How can a small protein grip a site made largely of loops, where backbone groups in need of hydrogen bonds lie beside greasy side chains and a cluster of acids? This is the problem posed by the target, a flavodoxin-like domain-containing protein, to a 90-residue helical minibinder. Nothing here rests on binding measurements; every structure and every outcome is a prediction.

Target sequence: MADITLISGSTLGSAEYVAEHLAEKLEEQGYSTETLHGPELDEVPLQGIWLVVTSTHGAGELPDNLQPLFEQIETQQPDLTRVRFGAVGIGSSEYDTFCGGIKIVDRVLIASGAQRIGEVLEIDVTKHEIPEDPAEIWLTNWVKVIN

Starting binder: NDEGLTEEQKEALRREIREKYRLTEELSAEIRRDFPDSKRGKNLLEKLAGLLGKVDAFVAAEEFLMAMRFVWMAFVFLEPFLENPPAAGQ

Predicted starting complex, target first:
Amino acid sequence: MADITLISGSTLGSAEYVAEHLAEKLEEQGYSTETLHGPELDEVPLQGIWLVVTSTHGAGELPDNLQPLFEQIETQQPDLTRVRFGAVGIGSSEYDTFCGGIKIVDRVLIASGAQRIGEVLEIDVTKHEIPEDPAEIWLTNWVKVIN
Amino acid sequence: NDEGLTEEQKEALRREIREKYRLTEELSAEIRRDFPDSKRGKNLLEKLAGLLGKVDAFVAAEEFLMAMRFVWMAFVFLEPFLENPPAAGQ
Repeated sequence: MADITLISGSTLGSAEYVAEHLAEKLEEQGYSTETLHGPELDEVPLQGIWLVVTSTHGAGELPDNLQPLFEQIETQQPDLTRVRFGAVGIGSSEYDTFCGGIKIVDRVLIASGAQRIGEVLEIDVTKHEIPEDPAEIWLTNWVKVIN
Repeated sequence: NDEGLTEEQKEALRREIREKYRLTEELSAEIRRDFPDSKRGKNLLEKLAGLLGKVDAFVAAEEFLMAMRFVWMAFVFLEPFLENPPAAGQ
């Protein structure tokens, strides 16, 4: 079983790209990783450490390829009390629904008993020429608190 | 850096860069056509043109990992716009 399971979703694959970038950085630091793009509930472990990376679709919703997982969590109510997670959102502050997707992730996982590790990162594409840079900085601090 | 990549890996990167580049150009054309007076659309198109220029430079230098990074950045900027486009004429 991997040390950290990365879970990602977006419409064009941008969150998946960021998640794979973070996985490479985690492996450089000695963590084993498994990255799941748009998984369903029976594909994710119900224990250990998750790192969730998602964009925001439409009126503050999860993207289509990640929404099924979180709907399944809400309806099936798995026991996630053995799950700890990090949360990274990608969006644009030009919209009222900025990073609504990762806020849904945070709320649903906590309601199912998971523990959030560190702060939620909200990447604003209007403020960064290279969006993965704030993710790397955040990750540097995040790994200090997962031990 | 591209050192250590096999020729098959380089060709796979070239192919993927070409596909994403073409899609970026197609989406840019749609944005220009469908949102010609949008300030957000115009700003995005300028950003994408700059990013594609960097992709061109890295491809010409045979730095395909960097070219891939910049074509993915184009997608990162495109995604919020496509997920929440402006109203017509905005």

Each step makes one mutation in the reference, the best design so far, which is initially the starting binder. A mutation is carried forward only if it scores above the reference.

Step 1. What does M73A, in the binder's third helix, do?

Result: It scores far above the starting design and becomes the reference. Methionine rests against target I130, whereas alanine only grazes target E129 and I130. Binder L51 now reaches target E129, and binder E79 shifts from target S10 and T11 to the backbone of G13. The smaller side chain plausibly relieves crowding and lets the helices settle.

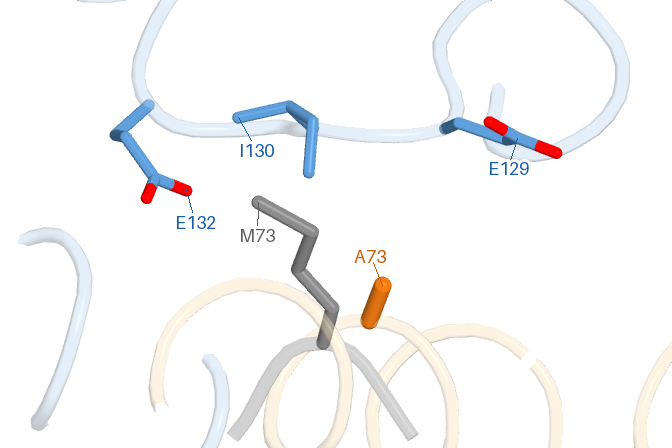
M73A beside target E129, I130 and E132, with the old side chain gray, the new one orange and target residues blue. Dashes in these pictures mark polar contacts in a single prediction; the discussion ignores those that don't recur across predictions.

Step 2. With A73 in place, how does W72L fare one position earlier?

Result: The variant scores far below the reference. Tryptophan spans target G13, S14 and Y17, but leucine reaches only Y17, and binder R69 loses its salt bridge to target E132. The broad indole ring appears to cover this patch in a way that leucine cannot.

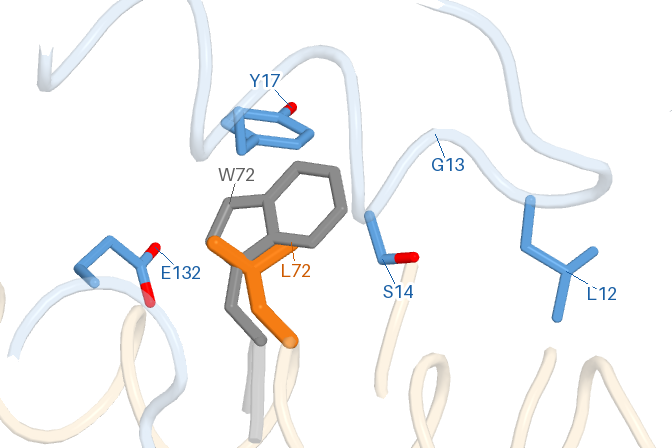
W72L with target G13, S14 and Y17.

Step 3. What follows from R69M, also in the third helix?

Result: It scores below the reference. Methionine keeps arginine's contact with target I130 but cannot form its salt bridges to target E132 and D133. This suggests that the positive charge contributes something beyond the packing of a long side chain.

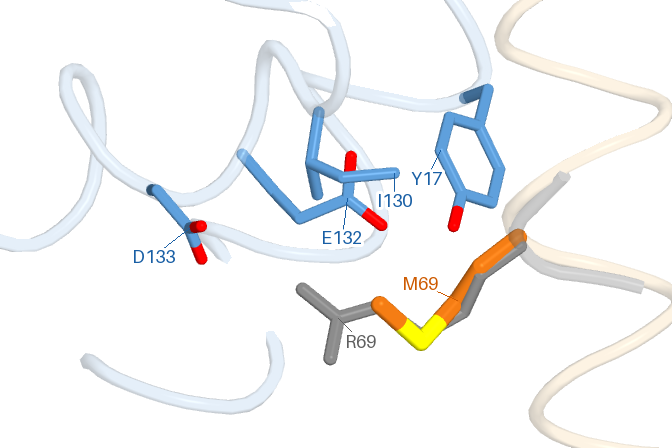
R69M near target I130, E132 and D133.

Step 4. How does K47R, in the second helix, compare?

Result: It scores about level with the reference. Lysine forms a salt bridge with target E129, while arginine merely brushes target V125 and T126. That bridge seems dispensable, perhaps because binder K54 pairs with the same acid.

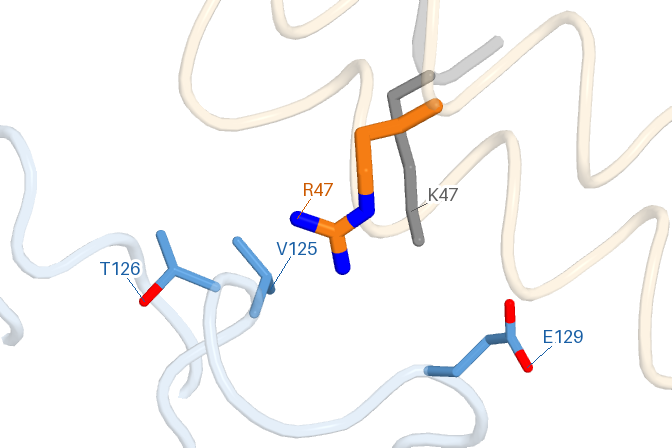
K47R near target V125, T126 and E129.

Step 5. What happens with E83V, at the end of the third helix?

Result: There is little change from the reference. Glutamate hydrogen-bonds to target T11 and S55, lies against T11, T56 and H57, and makes a backbone bond with G58. Valine retains only the packing against target T11 and H57. Binder E79 picks up a bond to the target T11 backbone while losing one to G13, so rearrangement may offset some of the loss.

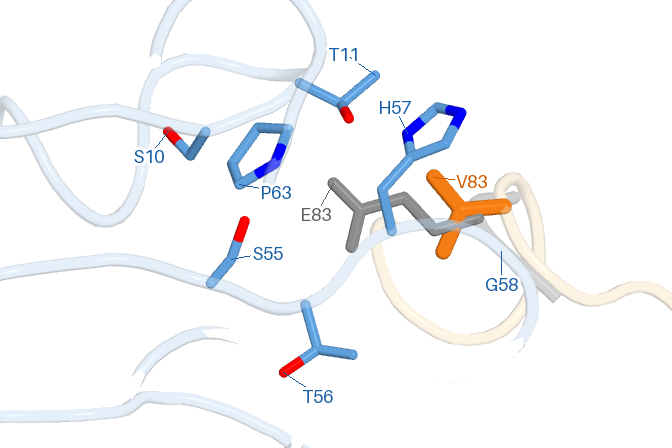
E83V among target T11, S55, T56, H57 and G58.

Step 6. What is the effect of E63R, a charge reversal in a binder loop?

Result: The two designs score about the same. Neither glutamate nor arginine makes a lasting contact with the target, which probably explains why the charge matters so little here.

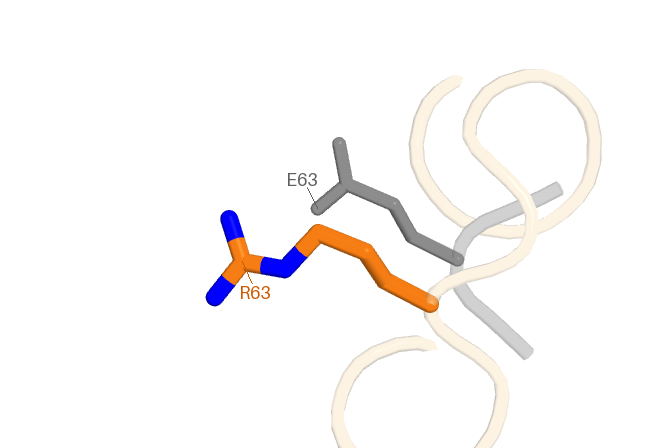
E63R, with no target residue close enough to be drawn.

Step 7. Where does K54R, in the second helix, land?

Result: It lands roughly even with the reference. Both side chains form a salt bridge to target E129, so either positive group seems to serve.

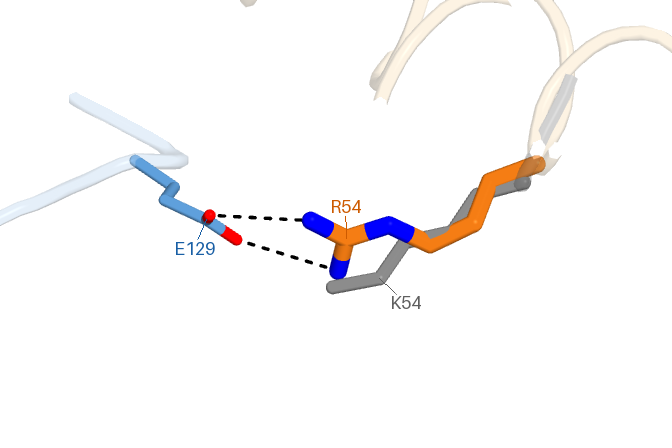
K54R beside target E129.

Step 8. How does the design respond to W72T?

Result: It scores far below the reference. Threonine touches target Y17 but gives up tryptophan's contacts with G13 and S14, and binder E83 loses its bond to the target T11 backbone. A short side chain that branches next to the backbone probably covers too little surface, and it also tends to suit helices poorly.

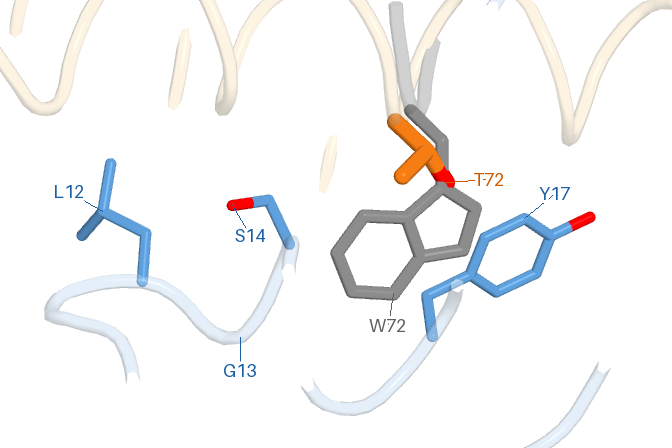
W72T with target G13, S14 and Y17.

Step 9. What does E79R do in the third helix?

Result: This variant scores far below the reference. Glutamate hydrogen-bonds to the backbone of target L12, G13 and S14 and to the S14 side chain. With arginine, the binder cannot be placed reliably on the target. A loop offering backbone NH groups is a natural seat for a carboxylate, and it is unlikely to suit a larger, positive hydrogen-bond donor.

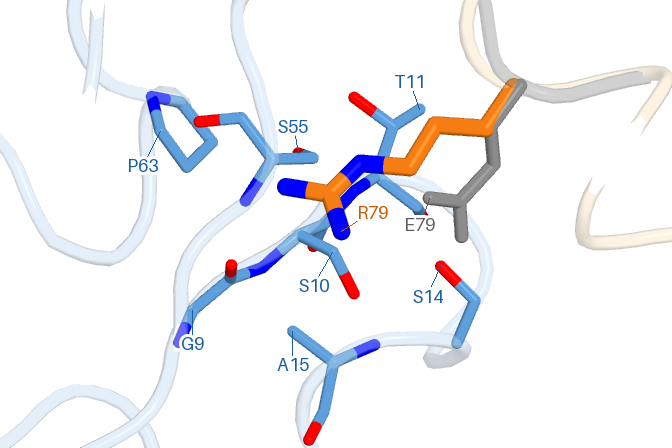
E79R laid onto the reference's pose, near target S10, T11, S14 and S55.

Step 10. How does R69I fare?

Result: Isoleucine scores far below the reference. It still touches target I130, but the salt bridges to target E132 and D133 are gone, and binder E79 shifts from target S14 toward T11. Methionine also lacks the charge, so the larger drop here may reflect isoleucine's shorter, branched shape.

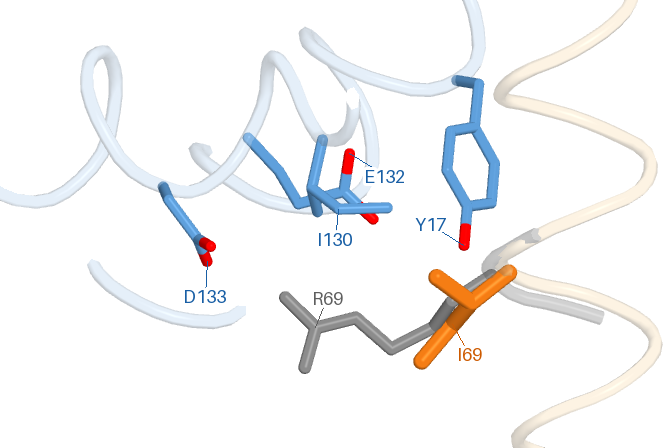
R69I near target I130, E132 and D133.

Step 11. What comes of R69Y, which puts an aromatic ring at that position?

Result: It scores far below the reference. No dependable bound arrangement emerges, so tyrosine's contacts cannot be described. A rigid, neutral ring is presumably a poor substitute for a flexible cation facing two target acids.

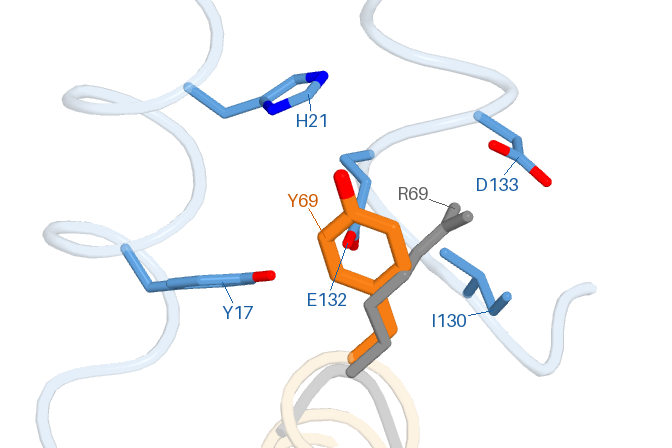
R69Y with target Y17, H21, I130, E132 and D133.

Step 12. What is the effect of E79L?

Result: The design scores far below the reference, and its position on the target becomes uncertain. Leucine is close to glutamate in size, but its side chain cannot accept hydrogen bonds from the target's L12 to S14 stretch. The requirement here therefore looks chemical as much as spatial.

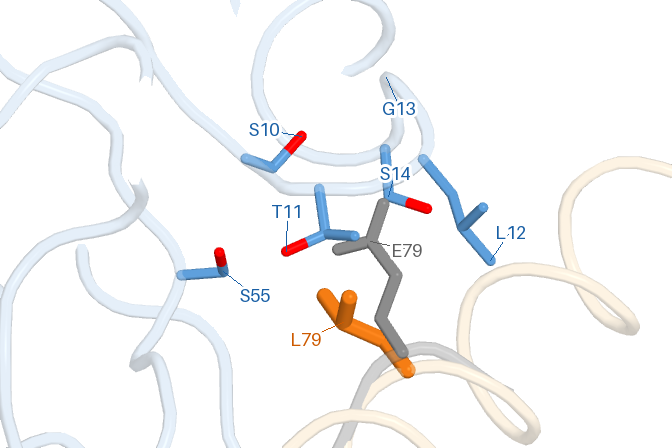
E79L beside target T11, L12, G13 and S14.

Step 13. How does A73L compare?

Result: It scores far below the reference. Leucine presses against target E129 and P131, where alanine makes hardly any contact. Meanwhile binder K47 and L51 lose their interactions with target E129, and binder R40 loses its hydrogen bond to target Y95. Taken with the methionine of the starting design, this suggests that bulk at position 73 disturbs the surrounding fit.

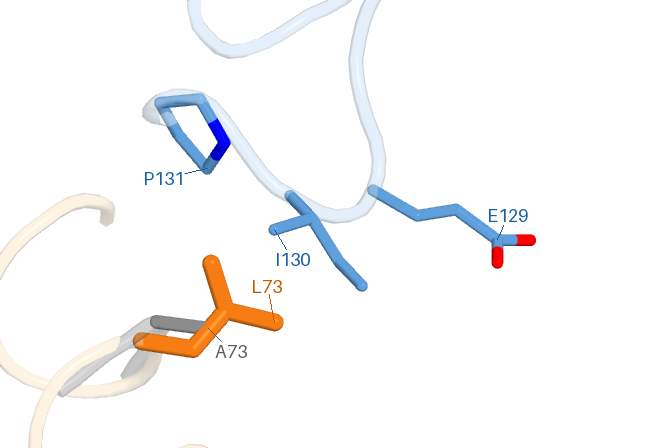
A73L beside target E129, I130 and P131.

Step 14. Where does R69K land?

Result: Lysine scores on a par with the reference. It keeps the contact with target I130 and the salt bridge to E132, though not the one to D133. Since methionine, isoleucine and tyrosine all score below arginine, a flexible positive side chain seems to be what counts, and one bridge may be enough.

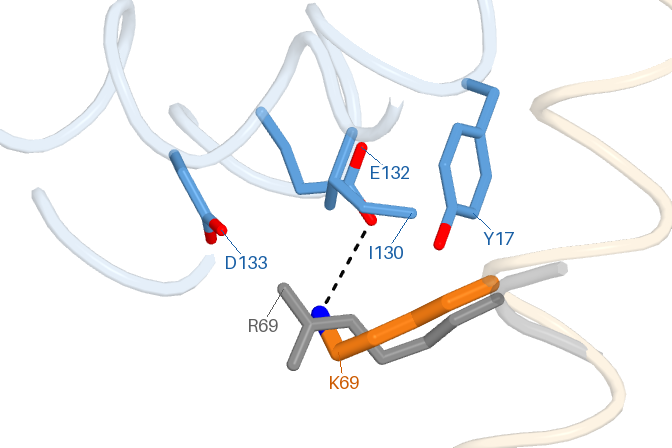
R69K near target I130, E132 and D133.

Step 15. What happens with W72M?

Result: It scores about the same as the reference. Of tryptophan's three target partners, methionine keeps only Y17, just as leucine and threonine do. Here, however, binder M68 also comes to rest on target Y17. The two flexible methionines may together stand in for the ring, although the contacts of position 72 alone do not explain the difference.

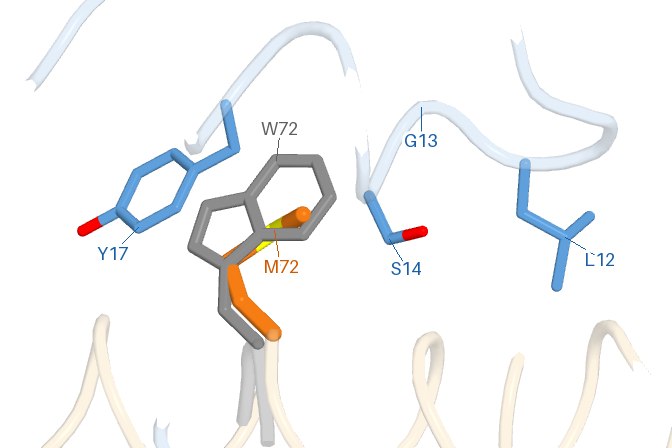
W72M with target G13, S14 and Y17.

Step 16. And what of W72N?

Result: Asparagine scores below the reference. It too retains target Y17 and loses G13 and S14, and a small polar amide is probably a poor replacement for a broad ring. The contacts leave open why it costs less than leucine or threonine.

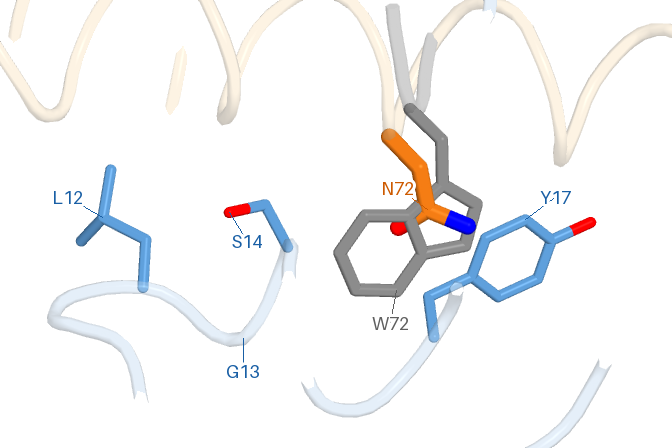
W72N with target G13, S14 and Y17.

Step 17. How does V76Y, in the third helix, fare?

Result: It scores below the reference. Tyrosine keeps valine's contacts with target S14, V125 and P131, adds V18 and hydrogen-bonds to E132, while binder L51 parts from target E129. The added contacts bring no benefit, possibly because the ring is too large for a space that valine fills comfortably.

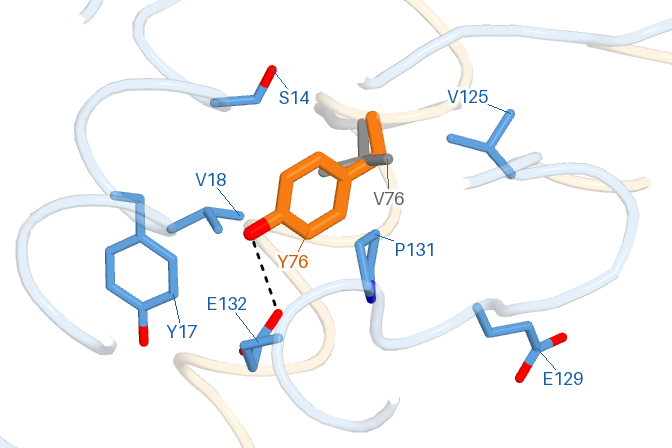
V76Y among target S14, V18, V125, P131 and E132.

Step 18. What does F75L do one position earlier?

Result: It scores far above the reference and replaces it, so L75 is carried forward with A73. Phenylalanine leans on target L12, which leucine only skims. Binder E79 gains a bond to the target T11 backbone, while a few packing contacts elsewhere lapse. Removing the ring may let that glutamate engage the whole loop, but the T11 bond also appears in variants that do not improve, so it is not a full explanation.

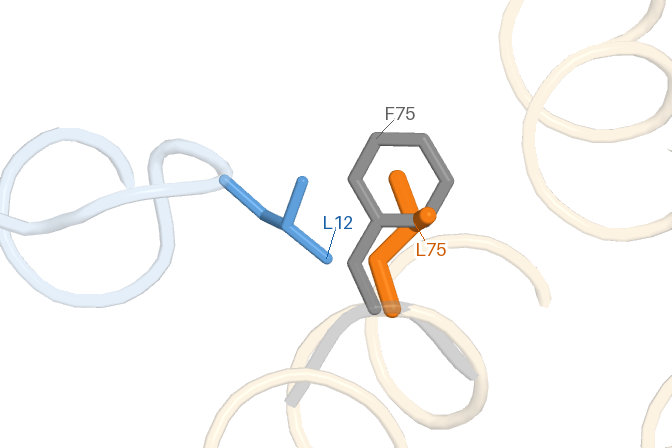
F75L beside target L12.

Step 19. With A73 and L75 in place, what follows from E79Y?

Result: The variant scores far below the reference. Glutamate bonds to the target backbone from T11 through S14, and to the S14 side chain. Tyrosine instead lies against target T11, L12 and S55 and bonds to the T56 backbone, while binder L27 and L78 lose touch with target L12. As with arginine and leucine, the likely cost is the missing carboxylate.

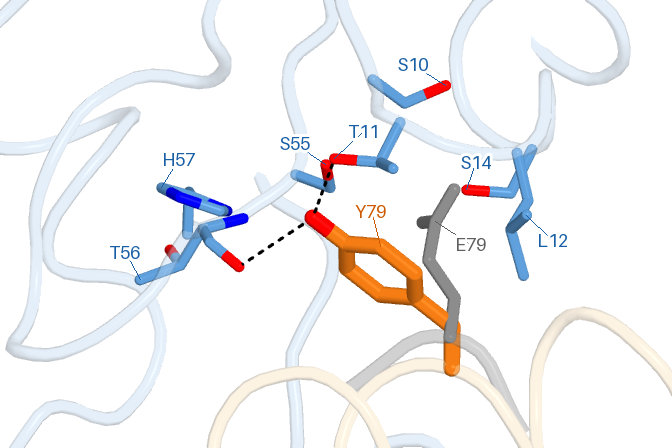
E79Y among target T11, L12, S14, S55 and T56.

The best design overall is M73A+F75L, which scores far above the starting binder and has a confidently predicted interface.

Final sequence: NDEGLTEEQKEALRREIREKYRLTEELSAEIRRDFPDSKRGKNLLEKLAGLLGKVDAFVAAEEFLMAMRFVWAALVFLEPFLENPPAAGQ

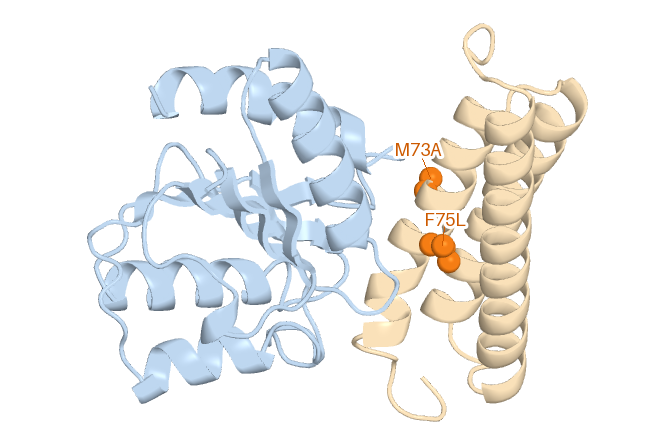
The whole final complex, with the target pale blue, the binder pale orange and the side chains from M73A+F75L as orange spheres.

The predictions favor a binder whose third helix carries the interface. At position 79 they favor glutamate, seated against the target backbone from T11 to S14. Position 69 does best with arginine or lysine facing target E132 and D133, and position 72 with tryptophan or methionine against target Y17. Between these anchors, smaller side chains are preferred: alanine at 73, leucine over phenylalanine at 75, and valine over tyrosine at 76.

Binder positions 47, 54, 63 and 83 each tolerate the one substitution tried. For predicted binding, the changes to avoid are removing the carboxylate at 79, neutralizing 69, placing leucine, threonine or asparagine at 72, and adding bulk at 73, 75 or 76, even when the larger residue touches more of the target.